Mutating an antibody Fv against ISG20L2

The starting design was an antibody Fv that could not be placed with confidence anywhere on its target, the exonuclease domain of human ISG20L2 (UniProt Q9H9L3).

Target sequence: PRKMVAIDCEMVGTGPKGHVSSLARCSIVNYNGDVLYDEYILPPCHIVDYRTRWSGIRKQHMVNATPFKIARGQILKILTGKIVVGHAIHNDFKALQYFHPKSLTRDTSHIPPLNRKADCPENATMSLKHLTKKLLNRDIQVGKSGHSSVEDAQATMELYKLVEVEWEEHLARNPP

Starting design: VH: QVQLVQSGAEVKKPGASVKVSCKASGYTFTDYYMHWVRQAPGQGLEWVGWINPDSGGTFYAQKFRGRVTMTRDTSISTAYMELSRLRSDDTAVYYCARGDYSYGYEFDLWGRGTLVTVSS VL: QAVLTQPPSVSGAPGQRVTISCTGSSSNIGAGYDVHWYQQLPGTAPKLLIYDNSNRPSGVPDRFSGSKSGTSASLAITGLQAEDEADYYCQSYDSSLSAWVFGGGTQLTVL

Co-folded model of the target and the binder:
Amino acid sequence: PRKMVAIDCEMVGTGPKGHVSSLARCSIVNYNGDVLYDEYILPPCHIVDYRTRWSGIRKQHMVNATPFKIARGQILKILTGKIVVGHAIHNDFKALQYFHPKSLTRDTSHIPPLNRKADCPENATMSLKHLTKKLLNRDIQVGKSGHSSVEDAQATMELYKLVEVEWEEHLARNPP
Amino acid sequence: QVQLVQSGAEVKKPGASVKVSCKASGYTFTDYYMHWVRQAPGQGLEWVGWINPDSGGTFYAQKFRGRVTMTRDTSISTAYMELSRLRSDDTAVYYCARGDYSYGYEFDLWGRGTLVTVSS
Amino acid sequence: QAVLTQPPSVSGAPGQRVTISCTGSSSNIGAGYDVHWYQQLPGTAPKLLIYDNSNRPSGVPDRFSGSKSGTSASLAITGLQAEDEADYYCQSYDSSLSAWVFGGGTQLTVL
Repeated sequence: PRKMVAIDCEMVGTGPKGHVSSLARCSIVNYNGDVLYDEYILPPCHIVDYRTRWSGIRKQHMVNATPFKIARGQILKILTGKIVVGHAIHNDFKALQYFHPKSLTRDTSHIPPLNRKADCPENATMSLKHLTKKLLNRDIQVGKSGHSSVEDAQATMELYKLVEVEWEEHLARNPP
Repeated sequence: QVQLVQSGAEVKKPGASVKVSCKASGYTFTDYYMHWVRQAPGQGLEWVGWINPDSGGTFYAQKFRGRVTMTRDTSISTAYMELSRLRSDDTAVYYCARGDYSYGYEFDLWGRGTLVTVSS
Repeated sequence: QAVLTQPPSVSGAPGQRVTISCTGSSSNIGAGYDVHWYQQLPGTAPKLLIYDNSNRPSGVPDRFSGSKSGTSASLAITGLQAEDEADYYCQSYDSSLSAWVFGGGTQLTVL
């Protein structure tokens, strides 16, 4: 059986006025929620806005952070050949400058059966926080210190497990 | 109407540079990658690289690294590709093509191409 | 030296069925990346014909179909018509090159 991992990333602002989103942390967990990778990442561009309230990234995290090029290589080795689960996962892949095969990608923000379980419209894009509260009875992203990419990756895997059998069968019958 | 309009044909000497433009209209320029693909006379399609118009980030095929620069001007919805140190085998039609950020790996909209001729 | 291999040419009579193969490797099609097909009429830009192995964009007739198996893909054209005379390219992504890759192209001649 093919291995499955979940990924979540945190971004900081680079570029003019800090409007460009650049990768500053990445966490990857396995099927059981064990952490396979969790590193702060130094963007190749000057950080203009740490976005700490949401990202949880502070200046001290960047002191010993892994340079983007090295971190990207480490992350891609983990992702290659695996089913990768994420929430709005195209943002994570864009920040990594990476294209994972569509057939090996699972996006909890675009799974109609998952929305149905949460009593949400099937085609609506629901936040990770909302789905986690509704379906796992857990509060994530709590407080003013920013999001935890480990916590978010773990929640994403647990959400996918709720629909895994149904959705994997659906994809097998309806290949992309 | 959704379209990509490219600049006109260019004739250049070996060693020179060329800058080709691609103006997007009818859609949100910063929501899609812009790719560049070239086609030498009588030959197939060759991918050159992409630019993310939102961030300005780029990625180039290994063959072109060090000679190609892709840029954009979001105020006029225009992408540019500049190729330097031109050689006769750079003679080709250069296309811009749009690819979806989300899950789009296919190029669903193409410019008409810009012929660049490199001759002594 | 196209990364994806296509026959240089194929031909068929009007009304017949033709297929165009696209052979890749473990770093592209075999890694799970989808195959897209483009039609290029003489003197024009390529046009998306098939995406994600088998899907047709709006406006593409159902006599065009695509499939993927293992490291290879195939484009089938049934009910061949004179206007189908064109060059056809397959496309995928190659993870080892970090690049979009095209087949060498196939010239379809309608007899």

All structures and binding effects here were computed, and only experiments could confirm them. Residues are numbered sequentially along each chain, not by an antibody scheme. Each round mutated the current lead, the best design up to that point.

Round 1 combined heavy-chain Gly57Asp and Tyr101Trp, and with both in place the Fv was predicted to bind more loosely. They added an acid to CDR-H2 and a larger ring to CDR-H3. Neither version had a reliable pose, so contacts could not explain the decline.

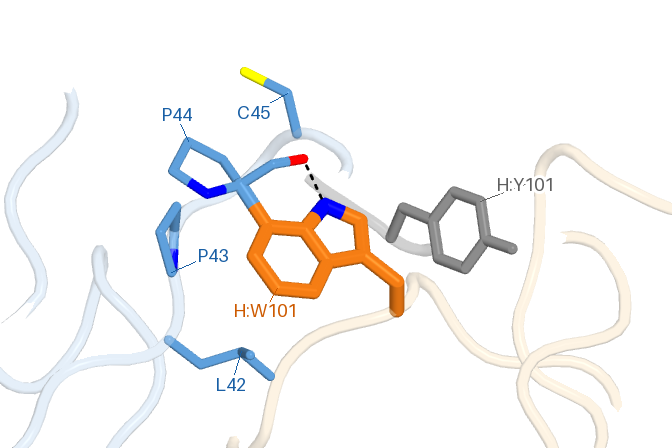
Heavy-chain Tyr101Trp is shown near target Leu42, Pro43, Pro44 and Cys45, with the earlier Fv overlaid on the new pose, the old side chain gray, the new one orange and target residues blue. Dashes in these pictures mark polar contacts in a single prediction; the text counts only contacts that most of the models share.

Round 2 tried heavy-chain Tyr101Phe alone: predicted binding went down. The ring lost its hydroxyl, but the placement remained too uncertain to say why that mattered.

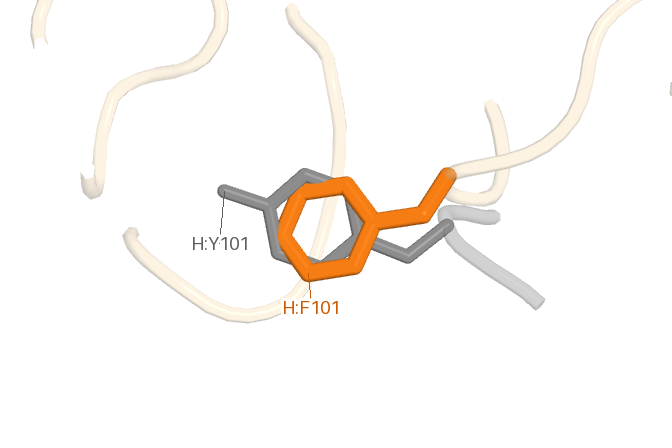
Heavy-chain Tyr101Phe is shown in overlay, with no target residue close enough to draw.

In round 3, modeling suggested that light-chain Gly32Asp and Ser98Glu loosened binding. These acids in CDR-L1 and CDR-L3 produced no dependable contacts to interpret, and the starting design remained the current lead.

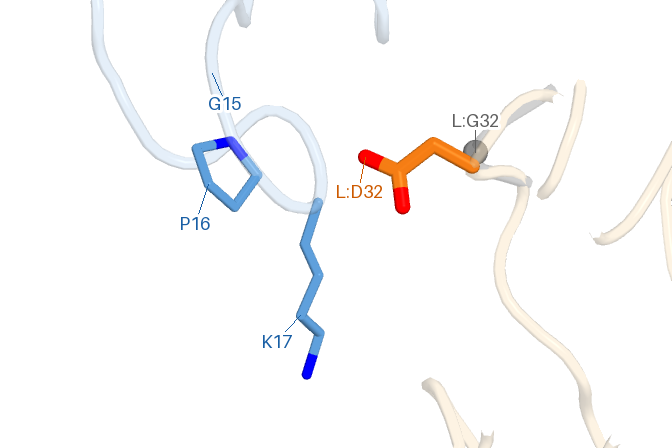
Light-chain Gly32Asp is shown in overlay near target Gly15, Pro16 and Lys17.

Round 4 introduced light-chain Asp34Glu, and this variant was predicted to bind far better. The Fv now had a well-defined pose, with the CDR-L1 glutamate resting against target Pro101 and Lys102 and hydrogen bonding to the backbone of Lys102 and Ser103. Glutamate has aspartate's charge but one more methylene, so the benefit probably came from reach. The variant became the current lead.

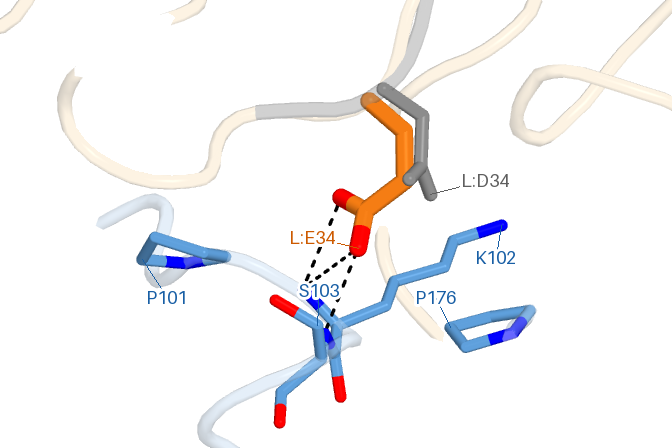
Light-chain Asp34Glu is shown with target Pro101, Lys102, Ser103 and Pro176.

What light-chain Gly32Asp and Glu34Asp did in round 5 was sharply reduce predicted binding. The pose became uncertain again. In the current lead, both positions had hydrogen bonded to target Ser103, the glycine through its backbone. Disturbing the two together may have loosened the hold of CDR-L1, and the pair was discarded.

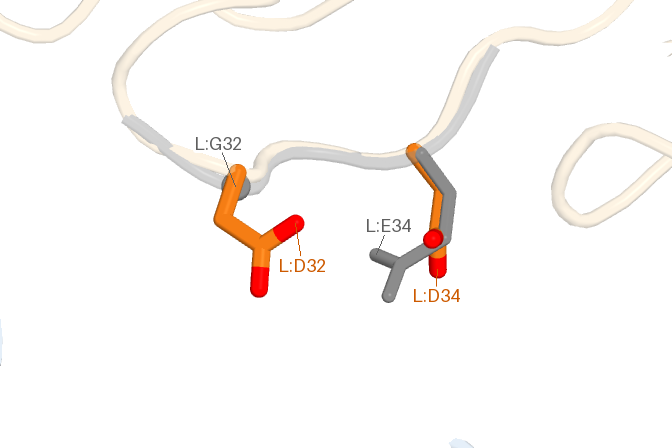
Light-chain Glu34Asp and Gly32Asp are shown in overlay, with no target residue near enough to draw.

Once light-chain Glu34Asp and Ser95Tyr were introduced in round 6, the Fv was predicted to bind far more loosely. The CDR-L3 serine had made no lasting contact, and the variant had no trustworthy pose. Shortening the glutamate, the change shared with round 5, was the likely cause. The current lead stood.

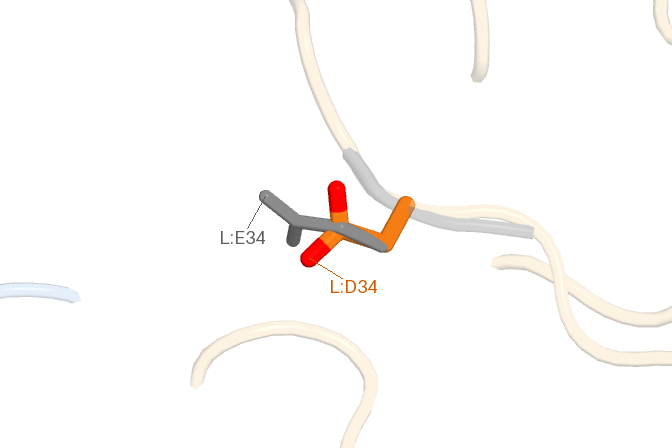
Light-chain Glu34Asp is shown in overlay, without any target residue in drawing range.

Round 7 tried heavy-chain Thr30Trp and Asp54Ile with light-chain Ala31Ile and Trp100Val: predicted binding went down. Heavy-chain Trp30 found no steady partner, while heavy-chain Ile54 settled against target Val20, which the aspartate had only grazed. Light-chain Ile31 exchanged faint contacts with target Pro101 and Leu104 for packing on Thr80 and Gly81, and its backbone bonded to target Arg2.

However, light-chain Val100 lost the tryptophan's contact with target Phe99. Heavy-chain Tyr105 also lost Phe99, along with its bond to the target His100 backbone. Although heavy-chain His35 now touched Phe99, the disrupted aromatic packing plausibly outweighed the gains. None of the mutations was kept.

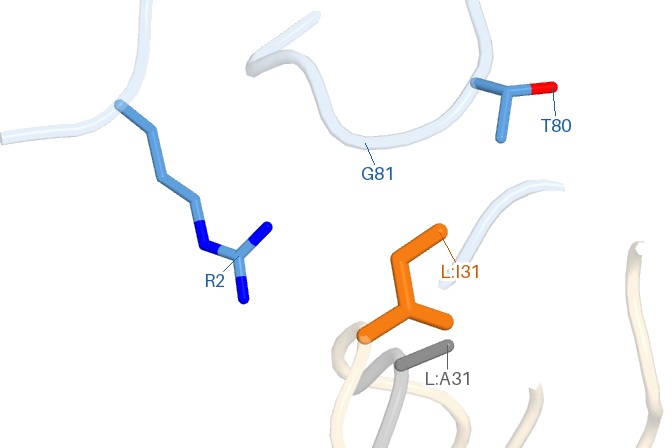
Light-chain Ala31Ile is shown with target Arg2, Thr80 and Gly81.

In round 8, the modeled complex suggested that heavy-chain Asn52Asp and Arg65Gln, with light-chain Glu34Asp, Ser95Tyr and Ser98Glu, tightened binding. In CDR-H2, heavy-chain Asn52 had only brushed target Lys94, whereas Asp52 and its neighbor Asp54 both formed salt bridges with it. In CDR-L3, where neither serine had held the target, light-chain Glu98 paired with target Arg72 and light-chain Tyr95 lay against target Thr80. Heavy-chain Ser102 picked up target His90, while heavy-chain Gln65, in the framework, stayed out of contact.

Light-chain Asp34 gave up the glutamate's backbone bonds and merely grazed target Lys102. This variant differed from that of round 6 only by Asn52Asp, Arg65Gln and Ser98Glu, so those three jointly made the difference, probably through the salt bridges. All five mutations were carried forward.

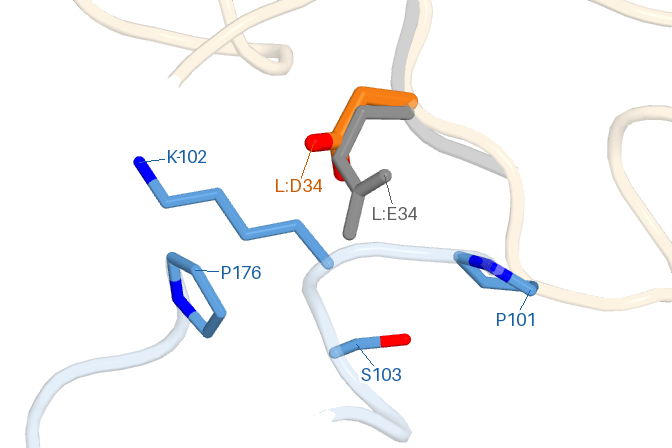
Light-chain Glu34Asp is shown with target Pro101, Lys102, Ser103 and Pro176.

Round 9 introduced heavy-chain Ser102Ala, and this variant was predicted to bind about the same. Either CDR-H3 side chain lay against target His90, suggesting that the hydroxyl contributed little. Serine stayed.

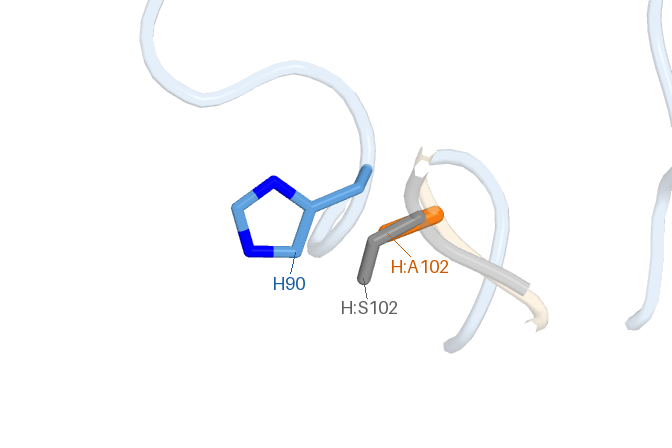
Heavy-chain Ser102Ala is shown beside target His90.

In round 10, the effect of heavy-chain Gln65Glu and Tyr105Trp with light-chain Tyr95Ser was a large drop in predicted binding. Heavy-chain Trp105, in CDR-H3, packed against target Phe99, His100 and Lys102 but lacked the tyrosine's bond to the His100 backbone. Light-chain Ser95 lost target Thr80, and the framework glutamate made no steady contact. Either loss could have mattered, and a new salt bridge from heavy-chain Glu106 to target Lys102 evidently did not compensate. The set was dropped.

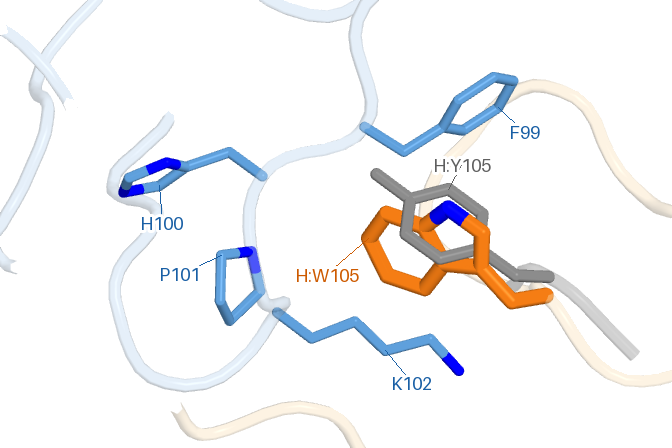
Heavy-chain Tyr105Trp is shown with target Phe99, His100, Pro101 and Lys102.

Once light-chain Asp34Glu, His36Tyr and Tyr95Ile were introduced in round 11, the Fv was predicted to bind more tightly. Glu34 recovered its packing and backbone bonds along target Pro101 to Ser103. Tyr36 skimmed target Lys102, where the histidine had made no stable contact, and Ile95 rested on target Tyr98 instead of Thr80. Round 4 made the glutamate a likely contributor, though its share was not isolated here. This variant became the current lead.

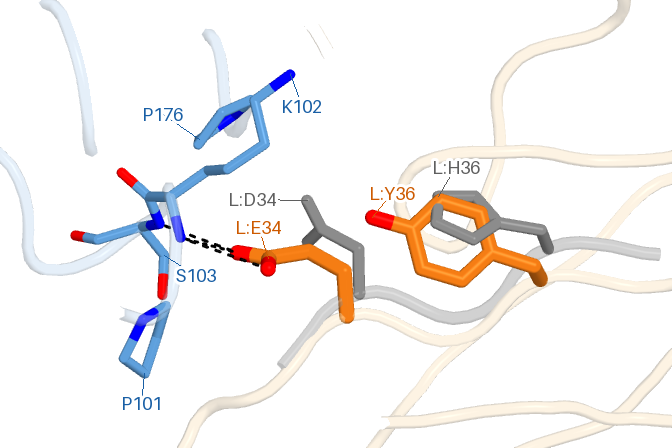
Light-chain Asp34Glu and His36Tyr are shown with target Pro101, Lys102, Ser103 and Pro176.

Round 12 tried heavy-chain Asp31Asn and Gln65Glu: predicted binding stayed about level. Neither the CDR-H1 position nor the framework position engaged the target before or after, which probably explained why their charges mattered little. Neither mutation was kept.

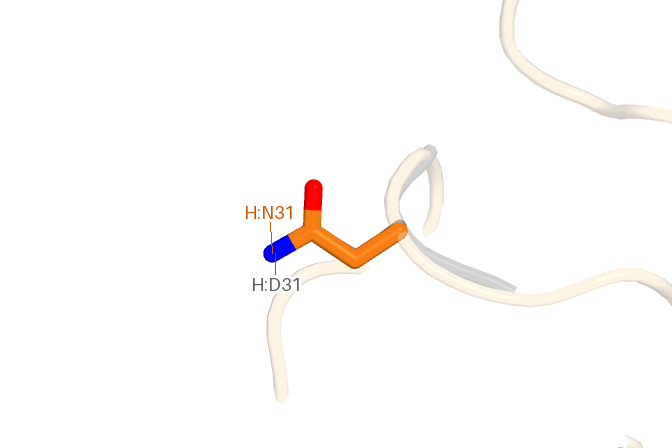
Heavy-chain Asp31Asn is shown, with no target residue close enough to include.

In round 13, the modeled complex suggested that heavy-chain Ser102Gln hardly changed binding. Glutamine met target His90 as serine and alanine had, pointing to a tolerant position. Elsewhere, heavy-chain Tyr105 gained packing on target His100, while light-chain Glu34 lost it on target Pro101. Serine was again retained.

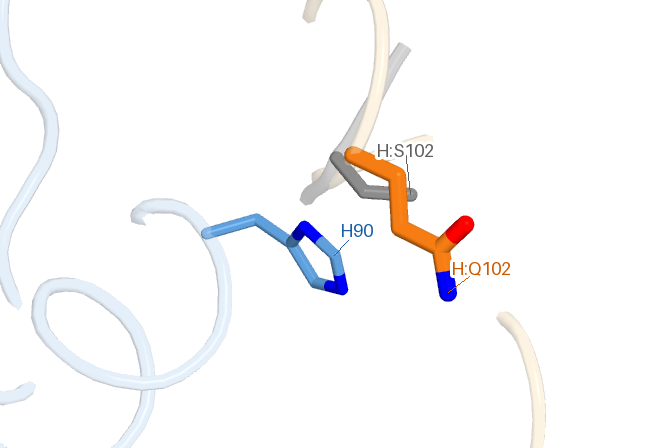
Heavy-chain Ser102Gln is shown beside target His90.

What heavy-chain Gly104Tyr and Tyr105Trp did in round 14 was leave predicted binding roughly as it was. Tyr104 only grazed target Lys102, like the glycine, and Trp105 kept target Phe99 and Lys102 but lost the His100 backbone bond. Heavy-chain Tyr101 and Tyr103 gained packing on target His90, perhaps offsetting other losses, which included the salt bridge from heavy-chain Asp54 to target Lys94. Tryptophan was thus tolerated in this combination, a reason not to blame round 10 on it alone. The pair was not adopted.

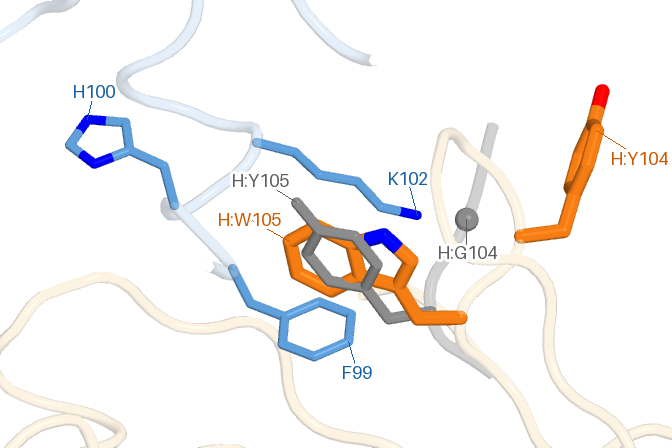
Heavy-chain Tyr105Trp and Gly104Tyr are shown with target Phe99, His100 and Lys102.

The best design overall came from round 11, with a confidently modeled interface and far better predicted binding than the start. It carried heavy-chain Asn52Asp and Arg65Gln and light-chain Asp34Glu, His36Tyr, Ser95Ile and Ser98Glu.

Final design: VH: QVQLVQSGAEVKKPGASVKVSCKASGYTFTDYYMHWVRQAPGQGLEWVGWIDPDSGGTFYAQKFQGRVTMTRDTSISTAYMELSRLRSDDTAVYYCARGDYSYGYEFDLWGRGTLVTVSS VL: QAVLTQPPSVSGAPGQRVTISCTGSSSNIGAGYEVYWYQQLPGTAPKLLIYDNSNRPSGVPDRFSGSKSGTSASLAITGLQAEDEADYYCQSYDISLEAWVFGGGTQLTVL

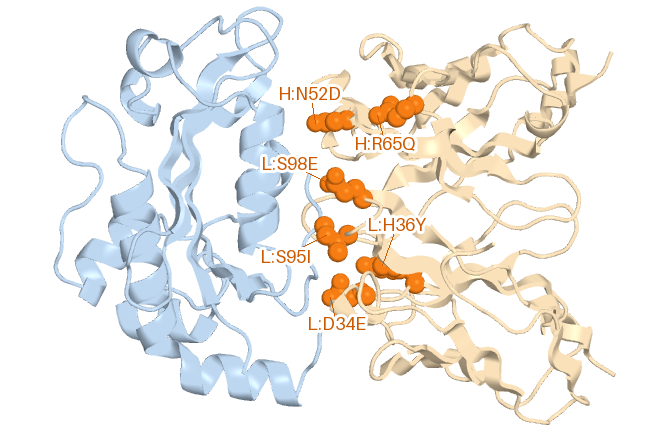
The final complex is shown with the target pale blue, the Fv pale orange and side chains that differ from the start as orange spheres.

Against this target, the predictions favored aromatic packing flanked by well-placed acids. Rings at heavy-chain 33, 50 and 105 and light-chain 33, 93 and 100 surrounded target Phe99, with hydrophobic light-chain Ile95 on neighboring target Tyr98. Heavy-chain Asp52 and Asp54 paired with target Lys94, light-chain Glu98 with target Arg72, and light-chain Asp52 with target Lys102. The clearest single preference was glutamate at light-chain 34, long enough to reach the backbone of target Lys102 and Ser103. Heavy-chain 102 accepted serine, alanine or glutamine.

The predictions argued against shortening light-chain Glu34 without other anchors and, less certainly, against replacing light-chain Gly32 or heavy-chain Tyr101. They also disfavored trading the rings around target Phe99 for hydrophobic contacts elsewhere.